Editing a minibinder against a DUF488 domain-containing protein

The target is a DUF488 domain-containing protein from Methanobacterium.

Target sequence: MNQQVFTIGHSNHLFRAFLELIHKNNINMVVDVRTSPYSKYSPHFNKKPLMKTLEESEIDYVYLGNKIGGKPRDKKFYHEDQLQYHLLEKDEKYQKGLQELVELIPNNTLVLMCSEENPYHCHRHHLISQSLLKKGYSITHIRGNGTLEKVANDYQARLF

Starting binder sequence: MEKLRNLTPEEFAEMVVEVFKWGDIPVDDLGAAQKEAQEAIDRMKEYFNAPDIKSPEFKAALEKAIKEDPDLSPEAYEMIKKIFLQ

Co-folded model of the target and the binder:
């Protein structure tokens, strides 16, 4: 049983550099959490070619961005054009996607992938990681230079 | 830079469809759409060896891909036809 979940931003990494970050951490599954699994400037991270290239490296690909993505289209999640994570977390579709993610964790070493390199500006930290921390999982952000940043669960618990 | 792999006509066609589904293509402006699509294709060619977009194989694959995609808007469908299948 594996209780650790990694996160990563694909940024503009060359695929070899991205794969080295994945292998260094013994990750066997990429969970794509982008609402739009497409990058104009880094098309090797577009859904179709990425899935094929990962398969050739024996890494599974799962798309969950349609349920737990950071840019939902429904305006009910926004106040003055700002996404309200607390509204999205309550959503039935989000909760179903979160449960699908949780069911993958026991048998995989997985990484949540979005575009942004900096996790602290991304829903992968502020929404998905927070949901997983509440469920007792450990979260580690993989930075672009390979540095690992474990999210402090004990500090959050002491904040009441 | 060494390319990641060769794309089949089918893979390349699917990537082109993704540009029109997710790439904010101005589907009511042929000149702008053509420019944006070409920029996306040029980016793909930086990473992949891609089939010739004028080849019969690519055109056949693209025609199939746009007909089989249930989420492609009618406007995007028509624009892809104007740019690649005329």

All structures here are computed rather than measured, as is every judgment that an edit strengthens, weakens or preserves binding.

Step 1. The starting binder is the current lead, the design to beat. Its W22, in helix 1, rests against the target's loop residues S36, P37 and Y38. Is W22→Y harmful or helpful?

Result: Neither, apparently; predicted binding is about the same, and W22 stays. Tyrosine covers the same target residues, which suggests that either aromatic side chain can serve this patch.

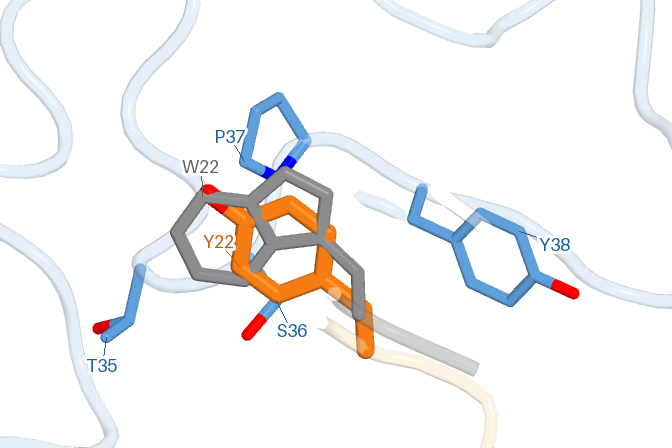
W22→Y beside target T35, S36, P37 and Y38, with the old side chain in gray, the new one in orange and the target's residues in blue. These views use one predicted model apiece and draw its polar contacts as dashes; the text follows the consensus of the predictions, so the two can differ.

Step 2. The binder's E39, in helix 2, forms a salt bridge with target K40. Where does the E39→D variant land relative to the current lead?

Result: On par in the predictions, so E39 stays. Aspartate keeps the charge but is a carbon shorter, and it makes no lasting contact with the target. The bridge to K40 therefore seems to contribute little.

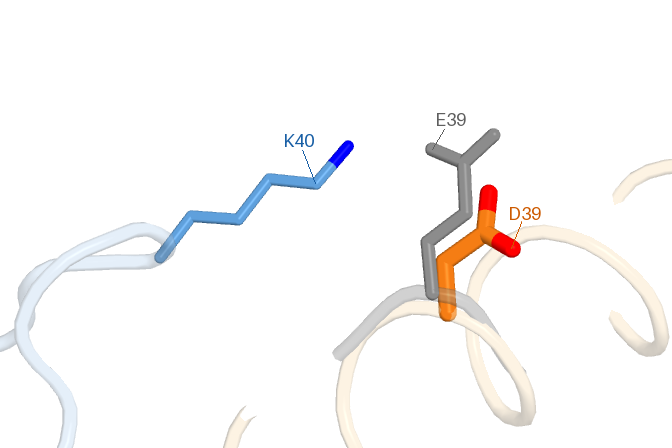
E39→D with target K40.

Step 3. The binder's E18, in helix 1, lies against target K48 and hydrogen-bonds to its backbone. What does E18→Q do to the strength of the complex?

Result: It is predicted to weaken it greatly, and the edit is dropped. The variant cannot be placed reliably on the target, so its contacts are unknown. Glutamine is nearly the size of glutamate but neutral, which suggests that the charged carboxylate, a strong hydrogen-bond acceptor, matters here.

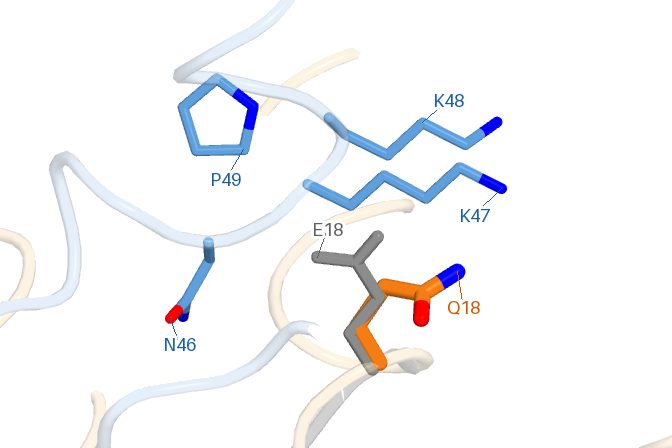
E18→Q, overlaid on the earlier design's pose, with target N46, K47, K48 and P49.

Step 4. The binder's M15, in helix 1, sits against target P49. What consequence would you predict from M15→F for target engagement?

Result: Probably weaker engagement, and M15 stays. The phenylalanine loses P49 and only grazes target P43 and N46. Elsewhere, binder L4 comes away from target H44, and binder V19 from target Y38. A rigid ring may fit this spot less well than flexible methionine, disturbing the surrounding contacts.

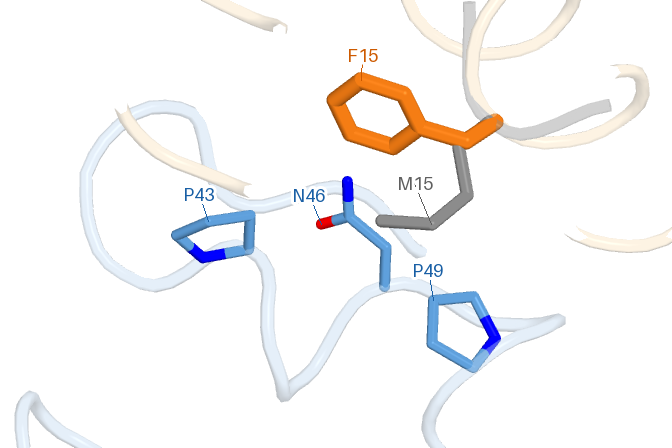
M15→F with target P43, N46 and P49.

Step 5. Binder E18 still holds target K48 through side-chain packing and a hydrogen bond to the backbone. Is E18→N harmful or helpful?

Result: Harmful, apparently, with a large predicted loss, so the lead is unchanged. Again no trustworthy bound arrangement emerges. Asparagine is shorter than glutamate as well as neutral, but since glutamine also fares badly, the missing charge is the simplest shared explanation.

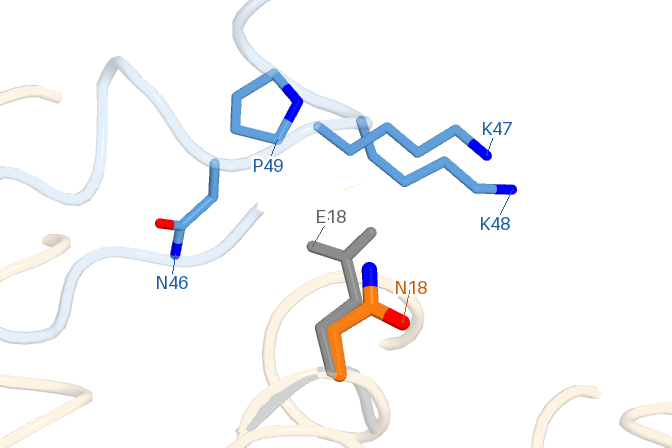
E18→N, overlaid on the earlier design's pose, with target N46, K47, K48 and P49.

Step 6. The binder's R5, in the N-terminal loop, lies along target K52 and hydrogen-bonds to target T53 and the backbone of target P49. Where does the R5→A variant land relative to the current lead?

Result: Far above it in the predictions, and it becomes the current lead. Alanine gives up the hydrogen bonds but still touches K52. Binder L4 now reaches target T53, binder L7 meets K52, and binder E14 settles against target K48, while the salt bridges from binder E36 and E39 to target K40 disappear. Removing a long, positive side chain from beside a lysine plausibly relieves repulsion and lets the loop nestle against the target helix.

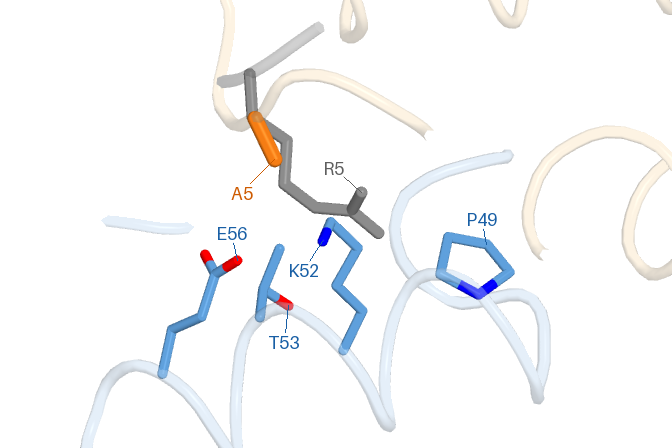
R5→A with target P49, K52, T53 and E56.

Step 7. In the lead, which now carries A5, binder G23 sits in the loop after helix 1 and only brushes target Y38. What does G23→N do to the strength of the complex?

Result: It is expected to weaken it sharply, and G23 stays. The model gives no dependable placement for this variant, so contacts cannot explain the loss. Glycine needs little room and permits backbone angles that most residues resist, and the loop may rely on either property.

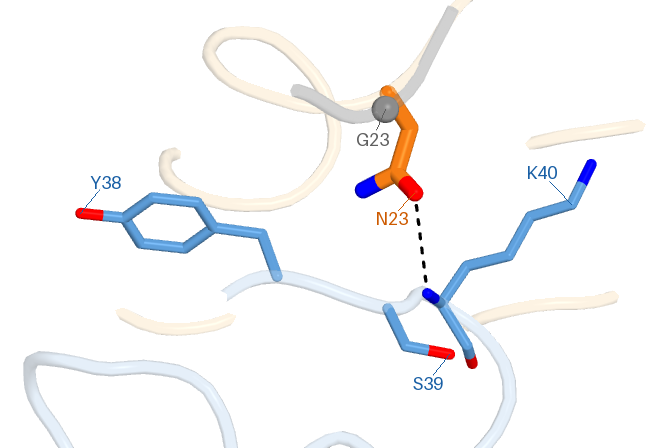
G23→N with target Y38, S39 and K40.

Step 8. The binder's R43, in helix 2, leans on target K40 and Y41, bringing its positive charge close to that of K40. What consequence would you predict from R43→F for target engagement?

Result: Probably much weaker engagement, and the edit is discarded. Phenylalanine touches target K40, Y41 and P43, and the salt bridges from binder E36 and E39 to K40 return. However, binder L4 loses target T53, and binder A5 and L7 lose target K52. The ring may shift the binder toward K40 at the expense of the N-terminal loop.

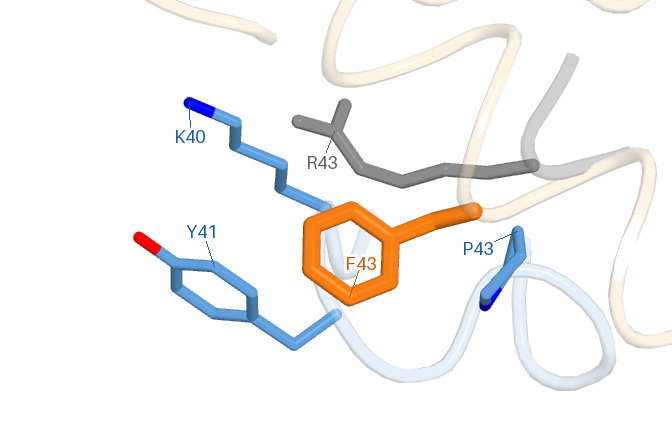
R43→F with target K40, Y41 and P43.

Step 9. The binder's N6, in the N-terminal loop, makes only glancing contact with target K52. Is N6→P harmful or helpful?

Result: Harmful, apparently, and by a wide predicted margin, so N6 stays. The proline's backbone gains a hydrogen bond to K52, and the bridges to target K40 reappear, but binder L4 loses target F15, H44 and T53. Proline restricts the backbone and probably bends the loop so that this leucine cannot reach its site.

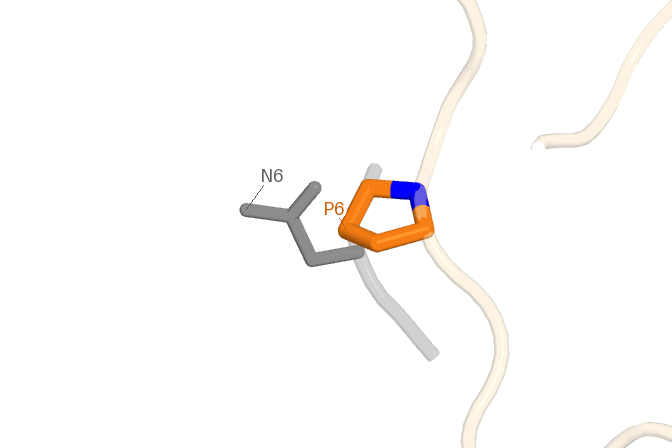
N6→P, with no target residue near enough to be drawn.

Step 10. Binder R43 still rests on target Y41 and the like-charged K40. Where does the R43→M variant land relative to the current lead?

Result: Below it in the predictions, and R43 stays. Methionine contacts target Y41 and P43, and the bridges to K40 form again. Meanwhile binder L4 and F48 lose target T53, and binder E18 loses target K47. As with phenylalanine, removing the charge clash brings no net benefit, perhaps because arginine helps set how the whole binder sits.

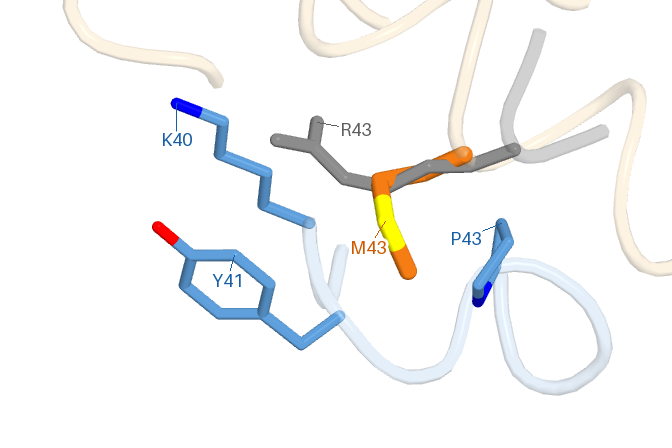
R43→M with target K40, Y41 and P43.

Step 11. Binder G23, in its loop, has only marginal contact with target Y38. What does G23→L do to the strength of the complex?

Result: It weakens the modelled complex considerably and is not kept. Leucine does reach target Y38 and K40, but binder L4 slips off target H44 and binder E14 no longer lies against target K48. With both a polar and a hydrophobic replacement faring badly, the likely need is for glycine's small size or backbone freedom.

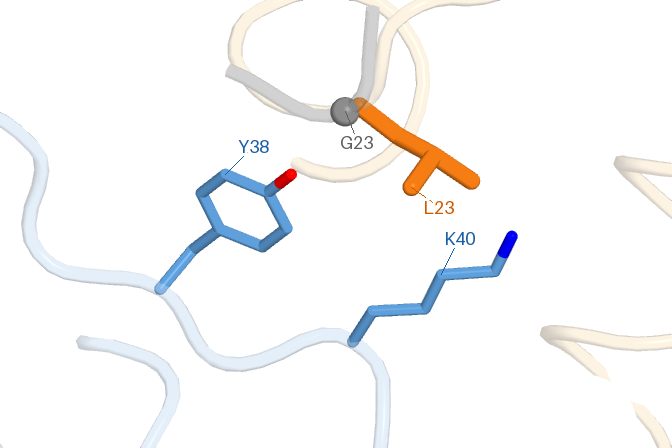
G23→L with target Y38 and K40.

Step 12. The binder's E11, in helix 1, lies against target K52 and forms a salt bridge with it. What consequence would you predict from E11→S for target engagement?

Result: Probably far weaker engagement, so E11 stays. The short, neutral serine has no persistent target partner. Binder A5 and L7 also lose K52, and binder L4 loses target T53, a loss that the returning bridges to target K40 do not offset. The glutamate may hold K52 where the N-terminal loop can close around it.

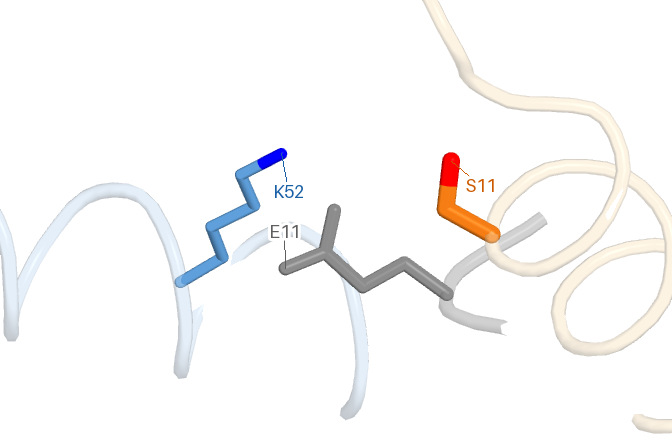
E11→S with target K52.

Step 13. In the lead carrying A5, binder E18 touches target K47 and K48 and hydrogen-bonds to the K48 backbone. In this background, is E18→N harmful or helpful?

Result: Harmful, apparently, with another large predicted loss, and E18 stays. Asparagine loses the lysine contacts and the hydrogen bond, and merely skims target Y38. Binder L4 and F48 also leave target T53, and binder L7 leaves target K52. The gain from A5 does not appear to make up for a missing carboxylate anchor.

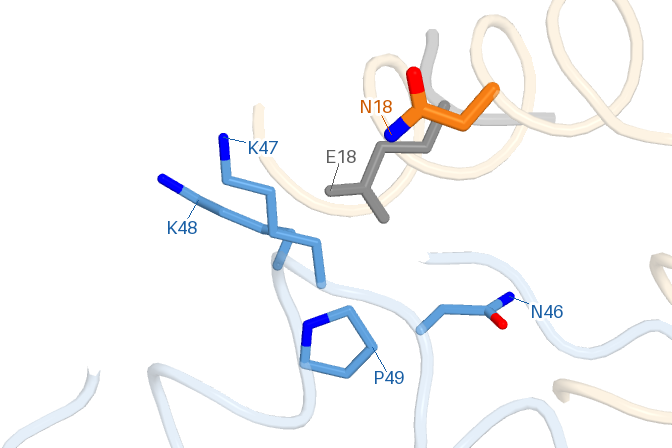
E18→N in the A5 background, with target N46, K47, K48 and P49.

Step 14. The binder's M44, in helix 2, is only just in contact with target P43. Where does the M44→Y variant land relative to the current lead?

Result: Above it in the predictions, and it becomes the current lead, carrying both A5 and Y44. Tyrosine lies against P43 and hydrogen-bonds to target N46, with no contacts lost elsewhere. Aromatic rings pair well with proline, and the hydroxyl offers a partner for the asparagine, so the gain likely comes from filling an underused site without displacing anything.

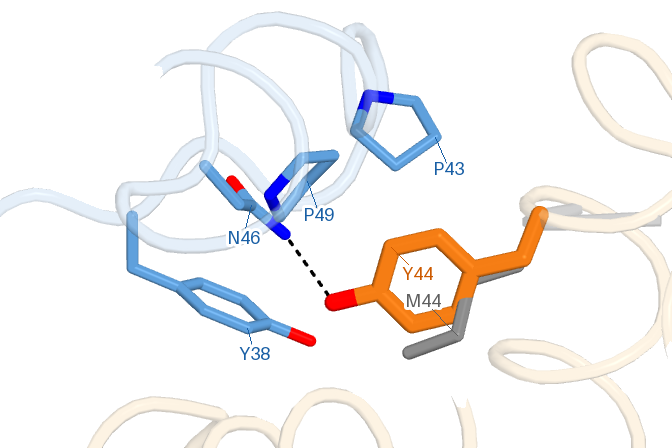
M44→Y with target Y38, P43, N46 and P49.

Step 15. The binder's E14, in helix 1, rests on target K48 and forms a salt bridge with it. What does E14→K do to the strength of the complex?

Result: It weakens the predicted complex, and E14 stays. The new lysine still touches K48, and binder M15 now does too, but the salt bridge is gone. Replacing an attractive charge pair with a repulsive one is the probable cause.

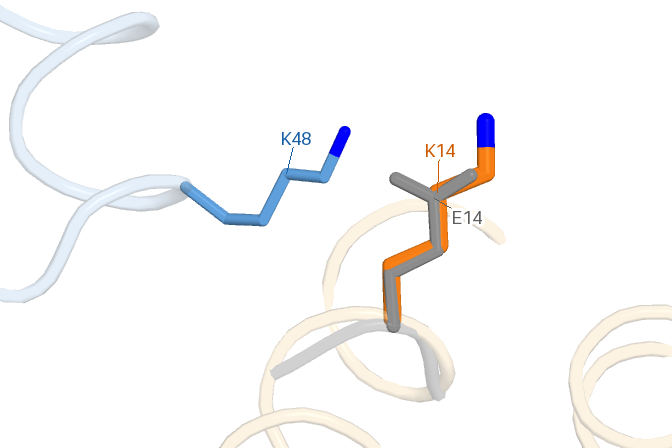
E14→K with target K48.

Step 16. In the lead carrying A5 and Y44, binder R43 remains against target K40 and Y41, close to the lysine's charge. What consequence would you predict from R43→T for target engagement?

Result: Probably much weaker engagement, and R43 stays. Threonine touches target P43 but loses K40 and Y41. It is short and less suited to a helix, which may add to the cost. Since phenylalanine and methionine also fall short, arginine's combination of reach and a charged tip may matter, though the contacts do not fully explain why.

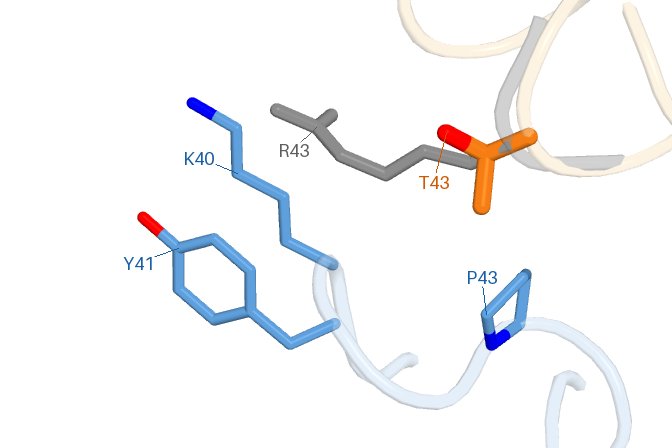
R43→T with target K40, Y41 and P43.

The best design overall carries R5→A and M44→Y. It is predicted to bind far better than the starting binder, and its interface is modelled with confidence.

Final binder sequence: MEKLANLTPEEFAEMVVEVFKWGDIPVDDLGAAQKEAQEAIDRYKEYFNAPDIKSPEFKAALEKAIKEDPDLSPEAYEMIKKIFLQ

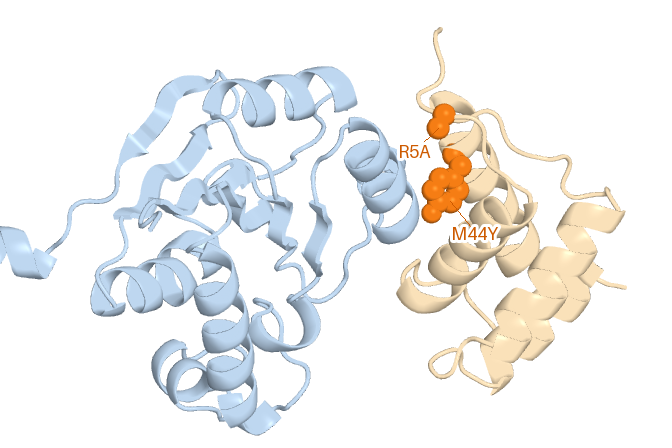
The whole final complex, with the target in pale blue, the binder in pale orange and the side chains that differ from the start as orange spheres.

The predictions favor a binder that meets the target's helical lysines with glutamates: E11 for target K52, E14 for target K48, and E18 for the K48 backbone. They also favor a small residue at binder position 5, which seems to let binder L4 lie against target F15 and T53 and binder L7 against target K52.

Around the target's prolines, the favored side chains are hydrophobic or aromatic: flexible M15 on target P49, tryptophan or tyrosine at binder position 22 on target P37 and Y38, and Y44 on target P43 with a hydrogen bond to target N46. Binder V19, Y47 and F48 complete this surface, though they were never varied. Binder G23 and R43 outperform every replacement tried.

The predictions argue against neutralizing binder E11 or E18, placing positive charge at binder positions 5 or 14, and introducing proline at position 6 or phenylalanine at position 15. They give little reason to pursue salt bridges to target K40, which repeatedly return in poorer variants as the binder's N-terminal loop loses contact with the target.